User: The target is an HTH HARE-type domain-containing protein from Rubritalea, possibly just one domain of it, and the binder is a nanobody.

Target sequence: MKPLEIAKTVLEAKGGFLHFNDIATLAHEMQLCSEYELSDLPTLLSGALSKEVKTKKPVFSRIKDGKGGYEKGIYRLKKSQRFPKSGWGESPRGT

Starting nanobody: QVQLVETGGGLVQPGGSLRLSCAASGFTFSLAYMGWARQVPGKGLEWVSYIDLDGDTYYQDSVKGRFTISRDNAKSTVYLQMNSLKPEDTAVYYCATQYIDRARGRPAVSWGQGTQVTVSS

The two are predicted to dock like this:
Amino acid sequence: MKPLEIAKTVLEAKGGFLHFNDIATLAHEMQLCSEYELSDLPTLLSGALSKEVKTKKPVFSRIKDGKGGYEKGIYRLKKSQRFPKSGWGESPRGT
Amino acid sequence: QVQLVETGGGLVQPGGSLRLSCAASGFTFSLAYMGWARQVPGKGLEWVSYIDLDGDTYYQDSVKGRFTISRDNAKSTVYLQMNSLKPEDTAVYYCATQYIDRARGRPAVSWGQGTQVTVSS
């Protein structure tokens, strides 16, 4: 899978927003990236995502930091097409 | 310190209505995803609805047309209006957030303590 396809699949499964390092970890856990070393994937994701958000019709978005910039390394999907099955990861204690 | 406090749960007859509120503190509310999940005792957690930071809303199919999520950023509060309630809506309802933990530079998730909703004749 290409890095942007990996990022999209992870964000669709998780919903919300993720740091690109967490996208890489989750992609490895989900077996989406067997051709990539775990140490290489964060750099590939960061490079691909930072370029994609500057295109004419981006699928991904950054989060404004309220200071004229963006939250460092954090990405989300601009449109969610489905309710995320696992939500935002952790459940309340006592599940 | 992040806090989510749910209110508005209770006992209601089938066809009735309840409005849940979740007051939030300790993070930048306007930059957070807010949502509701529910759990029947002894069963897994089920997402019900969430609202993103642009105000777009999402619903589980079983609640579409009956439940409405909304947010008031000025009051740091998210709501769940529950209409046409059914016995199968009986659960503990949890408020949840995905917010930016500025100390870590990373997203984090927090949950409220839950509020019981019981729909019974």

Where does the nanobody sit?

Model: The site is mostly loops, with the target's Phe17, Phe83 and Trp88 offering aromatic surfaces and its Asp22, Glu71 and Arg76 offering charges. All three CDRs and some framework residues touch it. The structures and binding effects here come from computer prediction, not laboratory measurement. Numbering is sequential along each chain, rather than by an antibody scheme.

User: Starting from this design as the running best, does P107F improve binding, or is it a liability?

Model: It's predicted to be a major liability. Pro107 in CDR3 rests against the target's Phe17, Leu18 and Ile74. With phenylalanine there, the nanobody cannot be placed reliably, perhaps because the large, rigid ring doesn't fit. Proline stays.

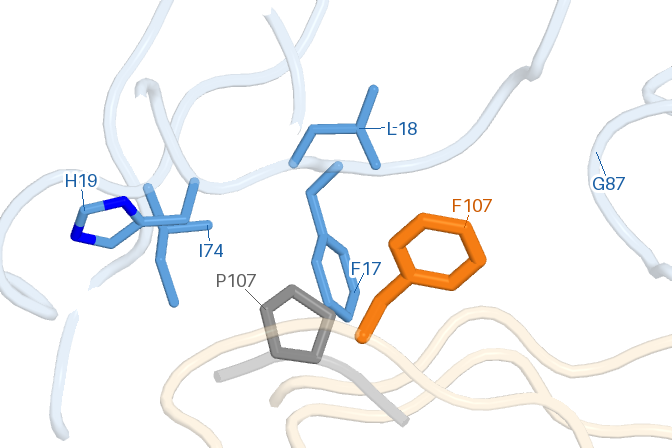
P107F near the target's Phe17, Leu18 and Ile74, with the old side chain gray, the new one orange and target residues blue. Dashes in these pictures mark polar contacts in a single prediction; a bond that most other predictions lack is treated as absent in the text.

User: What's the effect of G35M on binding?

Model: Neutral, by prediction. Gly35 in CDR1 only grazes the target's Trp88, while methionine packs against it. The binder's Trp111 also stops packing on the target's Glu90, which may offset the gain. Glycine is kept.

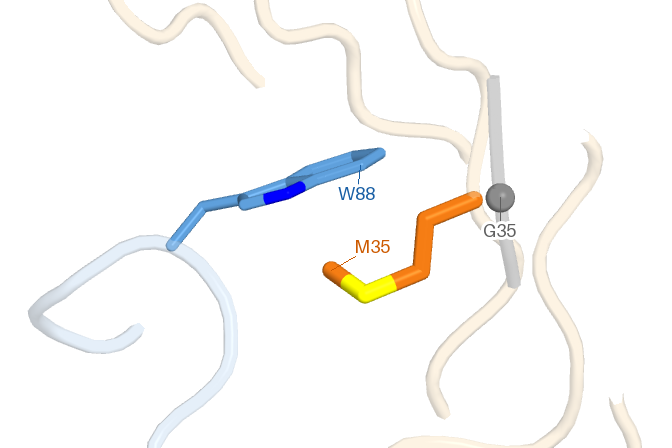
G35M beside the target's Trp88.

User: Does P107M make the binder stick better to the target?

Model: No, predicted binding stays roughly where it was. Methionine keeps proline's contacts with the target's Phe17 and Leu18 but misses Ile74. The binder's Tyr33 and Leu53 also lose touch with the target's Arg76 and Phe17, respectively. A flexible chain may adapt where phenylalanine cannot, but it brings no advantage and is not adopted.

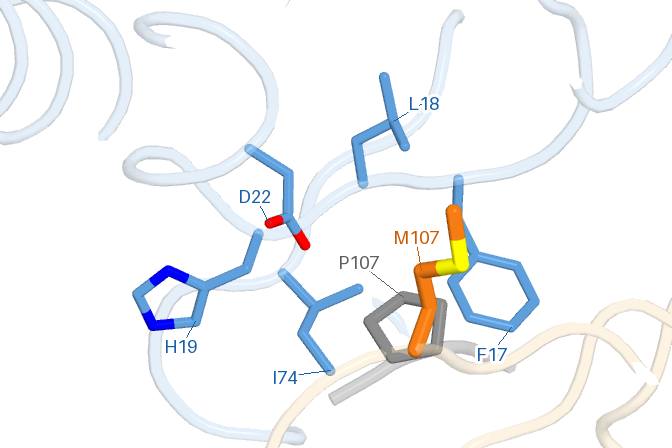
P107M with the target's Phe17, Leu18 and Ile74.

User: Tell me what Q98R does to affinity.

Model: It lowers the predicted affinity. Gln98 in CDR3 lies against the target's Gly16, Phe17 and Trp88 and hydrogen-bonds to the Phe17 backbone. Arginine leaves the docking uncertain, so its contacts are unknown. It may be too large for this spot, and glutamine remains.

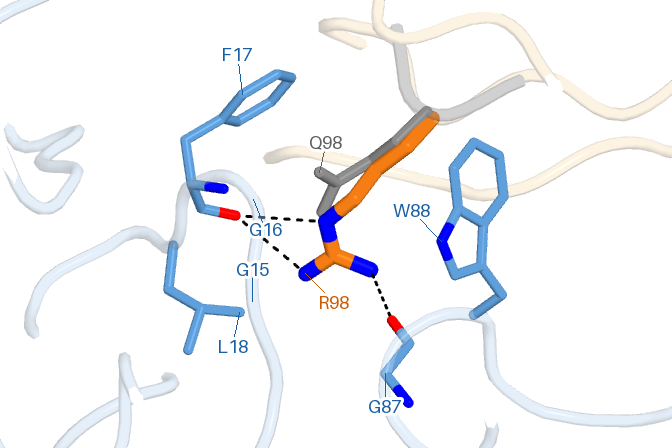
Q98R among the target's Gly16, Phe17 and Trp88.

User: True or false: with D54W, the binder binds less well than the running best.

Model: True, it is predicted to bind less well. Asp54 in CDR2 forms a salt bridge with the target's Arg76, and the tryptophan variant yields no dependable model of the complex. Trading the negative charge for a bulky ring is a plausible cause. Aspartate is retained.

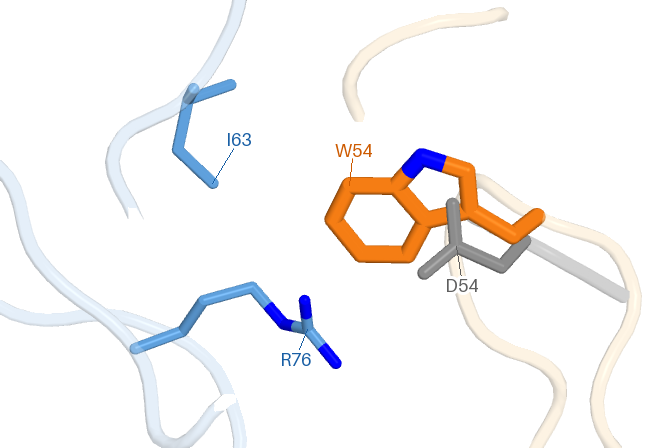
D54W near the target's Ile63 and Arg76.

User: Does Q98P help binding or hurt it?

Model: It hurts badly in the prediction, and is dropped. No trustworthy arrangement emerges to compare with glutamine's packing and its bond to the target's Phe17 backbone. Proline cannot donate a hydrogen bond and restricts the backbone, so it may both lose the bond and distort CDR3.

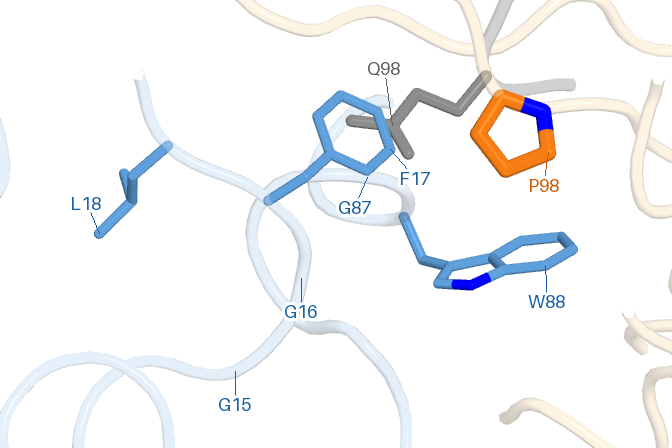
Q98P with the target's Gly16, Phe17 and Trp88.

User: What's the effect of A96S?

Model: Positive, as computed. Ala96, at the base of CDR3, packs against the target's Trp88, and serine makes a hydrogen bond to it. A hydroxyl adds little bulk, so it may supply a polar partner without crowding the ring. A96S enters the running best.

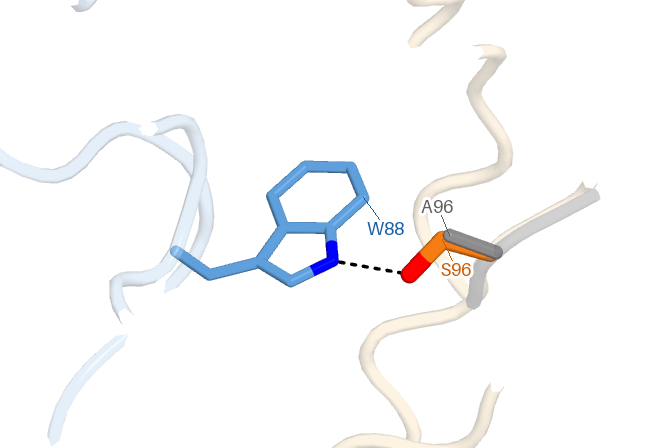
A96S next to the target's Trp88.

User: Does L31K give the binder a better grip?

Model: Yes, it improves predicted binding. Leu31 in CDR1 merely brushes the target's Phe17 and Lys64. Lysine lies along the target's Asp65, hydrogen-bonds to its backbone and forms a salt bridge with Glu71. The binder's Val109 also picks up the target's Gly89. A long, positive side chain seems well matched to this acidic patch, and the running best becomes L31K/A96S.

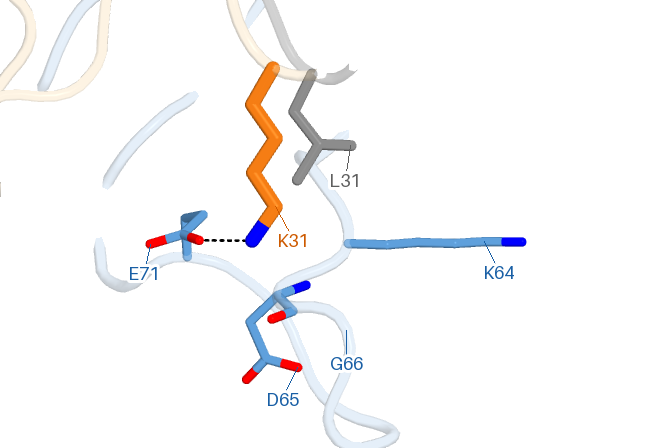
L31K with the target's Lys64, Asp65 and Glu71.

User: Tell me how Q98W affects affinity.

Model: It lowers the modelled affinity sharply. Yet tryptophan keeps glutamine's contacts with the target's Gly16, Phe17 and Trp88, including the backbone hydrogen bond, and adds Leu18. The binder's Tyr33 even gains a hydrogen bond to the target's Arg76. These contacts don't explain the loss. With arginine and proline also faring worse, the position seems to need glutamine's size and shape, so Gln98 stays.

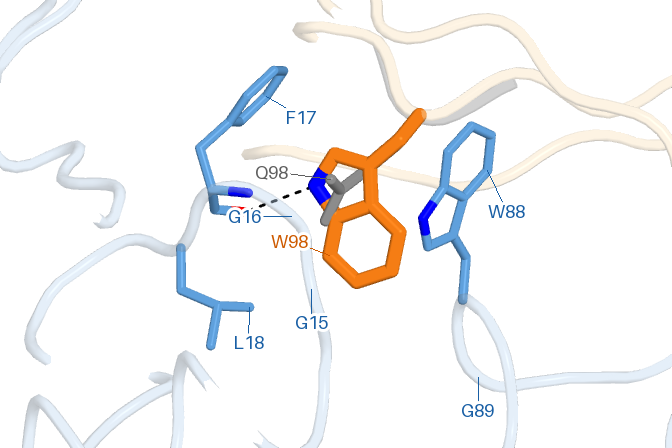
Q98W against the target's Gly16, Phe17, Leu18 and Trp88.

User: True or false: with D54E, the binder binds less well than the running best.

Model: False; it is expected to bind about as well. Glutamate preserves aspartate's salt bridge with the target's Arg76. Taken with the tryptophan result, this suggests that the charge matters more than the exact length. The running best is unchanged.

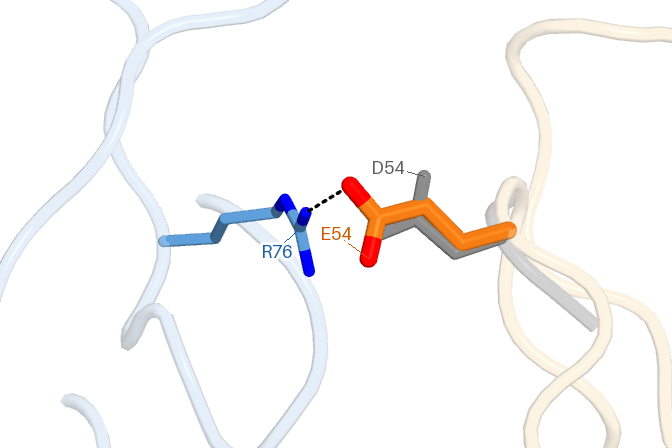
D54E facing the target's Arg76.

User: Is I100W an improvement or a liability?

Model: It's a severe predicted liability. Ile100 in CDR3 nestles against the target's Phe17, Glu71 and Ile74. Tryptophan keeps the latter two and hydrogen-bonds to Glu71, but loses Phe17. The binder's Lys31 gives up its bond to the target's Asp65 backbone, while Leu53 and Arg106 part from the target's Phe17 and His19, respectively.

There are gains too: the binder's Lys31 reaches the target's Ile63, and the binder's Asp52 forms a salt bridge with the target's Arg76. The big ring appears to disturb its neighbours more than these can repay, and isoleucine is kept.

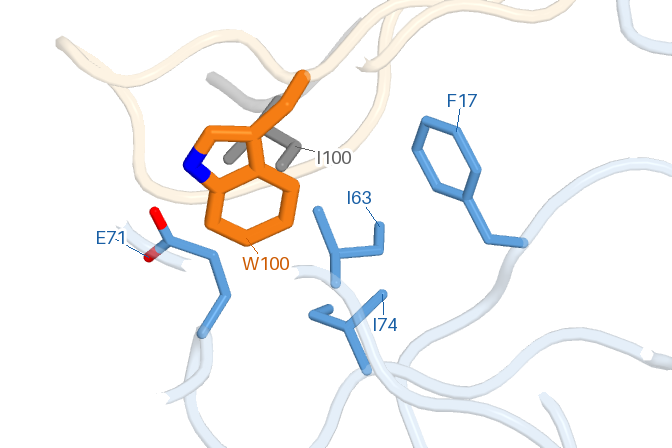
I100W among the target's Phe17, Ile63, Glu71 and Ile74.

User: What's the effect of R102Y?

Model: Positive, the prediction says. Arg102 in CDR3 has a salt bridge with the target's Glu71, whereas tyrosine hydrogen-bonds to that residue and packs against it. The binder's Val109 loses its contact with the target's Gly89. Since the binder's Lys31 already pairs with Glu71, a polar ring may be more useful here than another positive charge. The running best is now L31K/A96S/R102Y.

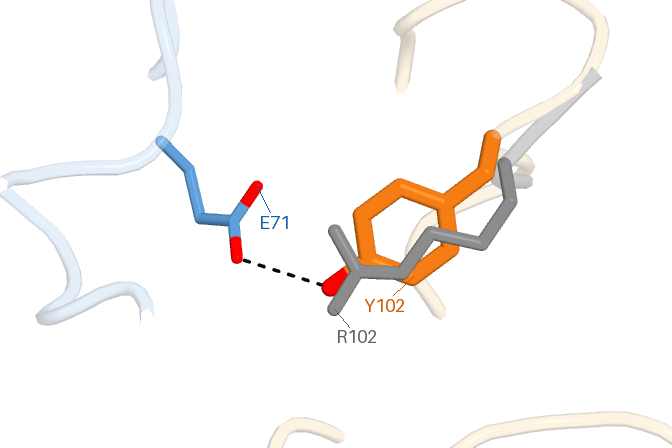
R102Y beside the target's Glu71.

User: Does P107I make the binder hold the target more tightly?

Model: No, it makes predicted binding worse. Proline now touches the target's Phe17, Leu18, His19 and Ile74, and isoleucine keeps only Phe17 and Ile74. Nearby, the binder's Ile100 comes off the target's Phe17, and its Arg106 off the target's His19 and Asn21. The binder's Tyr33 and Asp52 gain packing and a salt bridge, respectively, with the target's Arg76, apparently not enough to compensate. The spot seems to accept compact proline or flexible methionine better than branched or aromatic bulk. Pro107 remains.

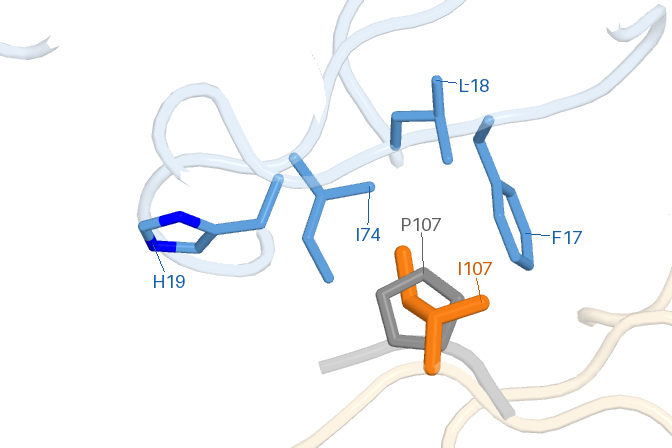
P107I with the target's Phe17, Leu18, His19 and Ile74.

User: Tell me what Y59S does to affinity.

Model: It leaves the computed affinity essentially unchanged. Tyr59 in CDR2 makes only glancing contact with the target's Phe83, as does serine, so the ring probably contributes little to this interface. The substitution is not carried forward.

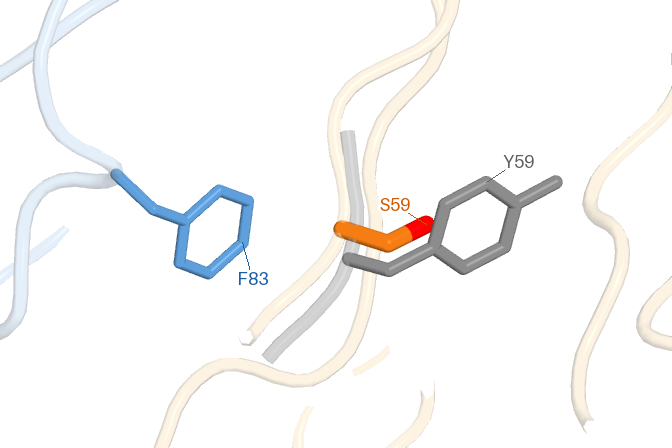
Y59S near the target's Phe83.

User: True or false: with V109I, the binder binds less well than the running best.

Model: False; predicted binding is about equal. Val109 in CDR3 leans on the target's Trp88, and isoleucine does the same while also reaching Gly89. There seems to be room for the extra carbon but little reward for it, so valine stays.

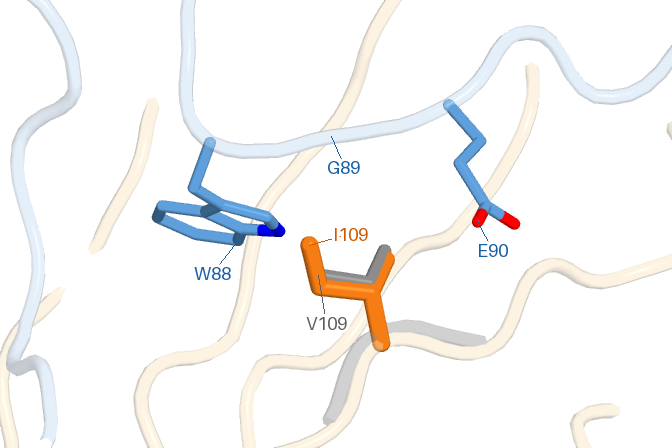
V109I against the target's Trp88 and Gly89.

User: Does Y50I improve binding, or is it a liability?

Model: Neither; it's predicted to be neutral. Tyr50 in CDR2 and its isoleucine replacement both pack against the target's Phe83, Pro84 and Trp88, and with isoleucine the binder's Trp47 also touches the target's Lys85. Hydrophobic bulk appears sufficient here, aromatic or not. The running best keeps tyrosine.

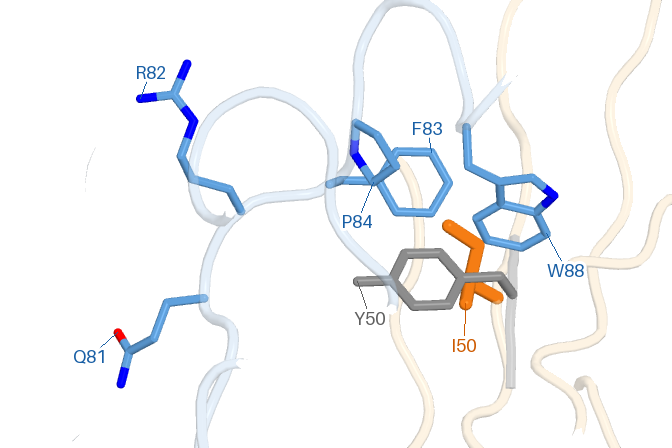
Y50I with the target's Phe83, Pro84 and Trp88.

User: Which design is best overall?

Model: L31K/A96S/R102Y, which is predicted to bind far better than the starting nanobody, with a confidently modelled interface.

Final sequence: QVQLVETGGGLVQPGGSLRLSCAASGFTFSKAYMGWARQVPGKGLEWVSYIDLDGDTYYQDSVKGRFTISRDNAKSTVYLQMNSLKPEDTAVYYCSTQYIDYARGRPAVSWGQGTQVTVSS

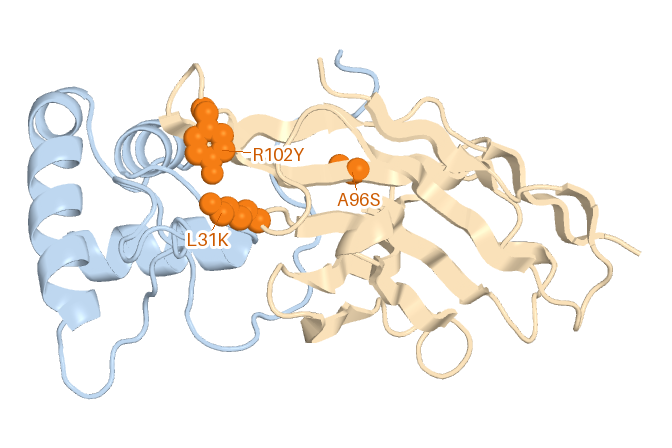
The whole final complex, with the target pale blue, the binder pale orange and the side chains that differ from the start as orange spheres.

User: What does this target want from a binder?

Model: The predictions favor a close fit around the target's Phe17, supplied by the binder's Gln98, Ile100 and Pro107. Glutamine fares best at 98, the compact hydrophobic isoleucine at 100, and proline at 107, where methionine is tolerated.

Around the target's Trp88, they favor a small polar serine at binder position 96, though its hydrogen bond appears only as packing in the final model. Either hydrophobic side chain tried at 50 and 109 serves. The binder's Tyr33 and Trp47 also cover Trp88, and its Trp111 meets the target's Glu90 to Pro92, but these positions are untested.

For the charged patches, the predictions favor lysine at binder position 31 toward the target's Asp65 and Glu71, tyrosine at 102 against Glu71, and an acid at 54 opposite Arg76. The binder's Arg106, also untested, pairs with the target's Asp22.

They disfavor large aromatic rings at 54, 98, 100 and 107, arginine or proline at 98, and isoleucine at 107. Added contacts alone are no assurance of better predicted binding.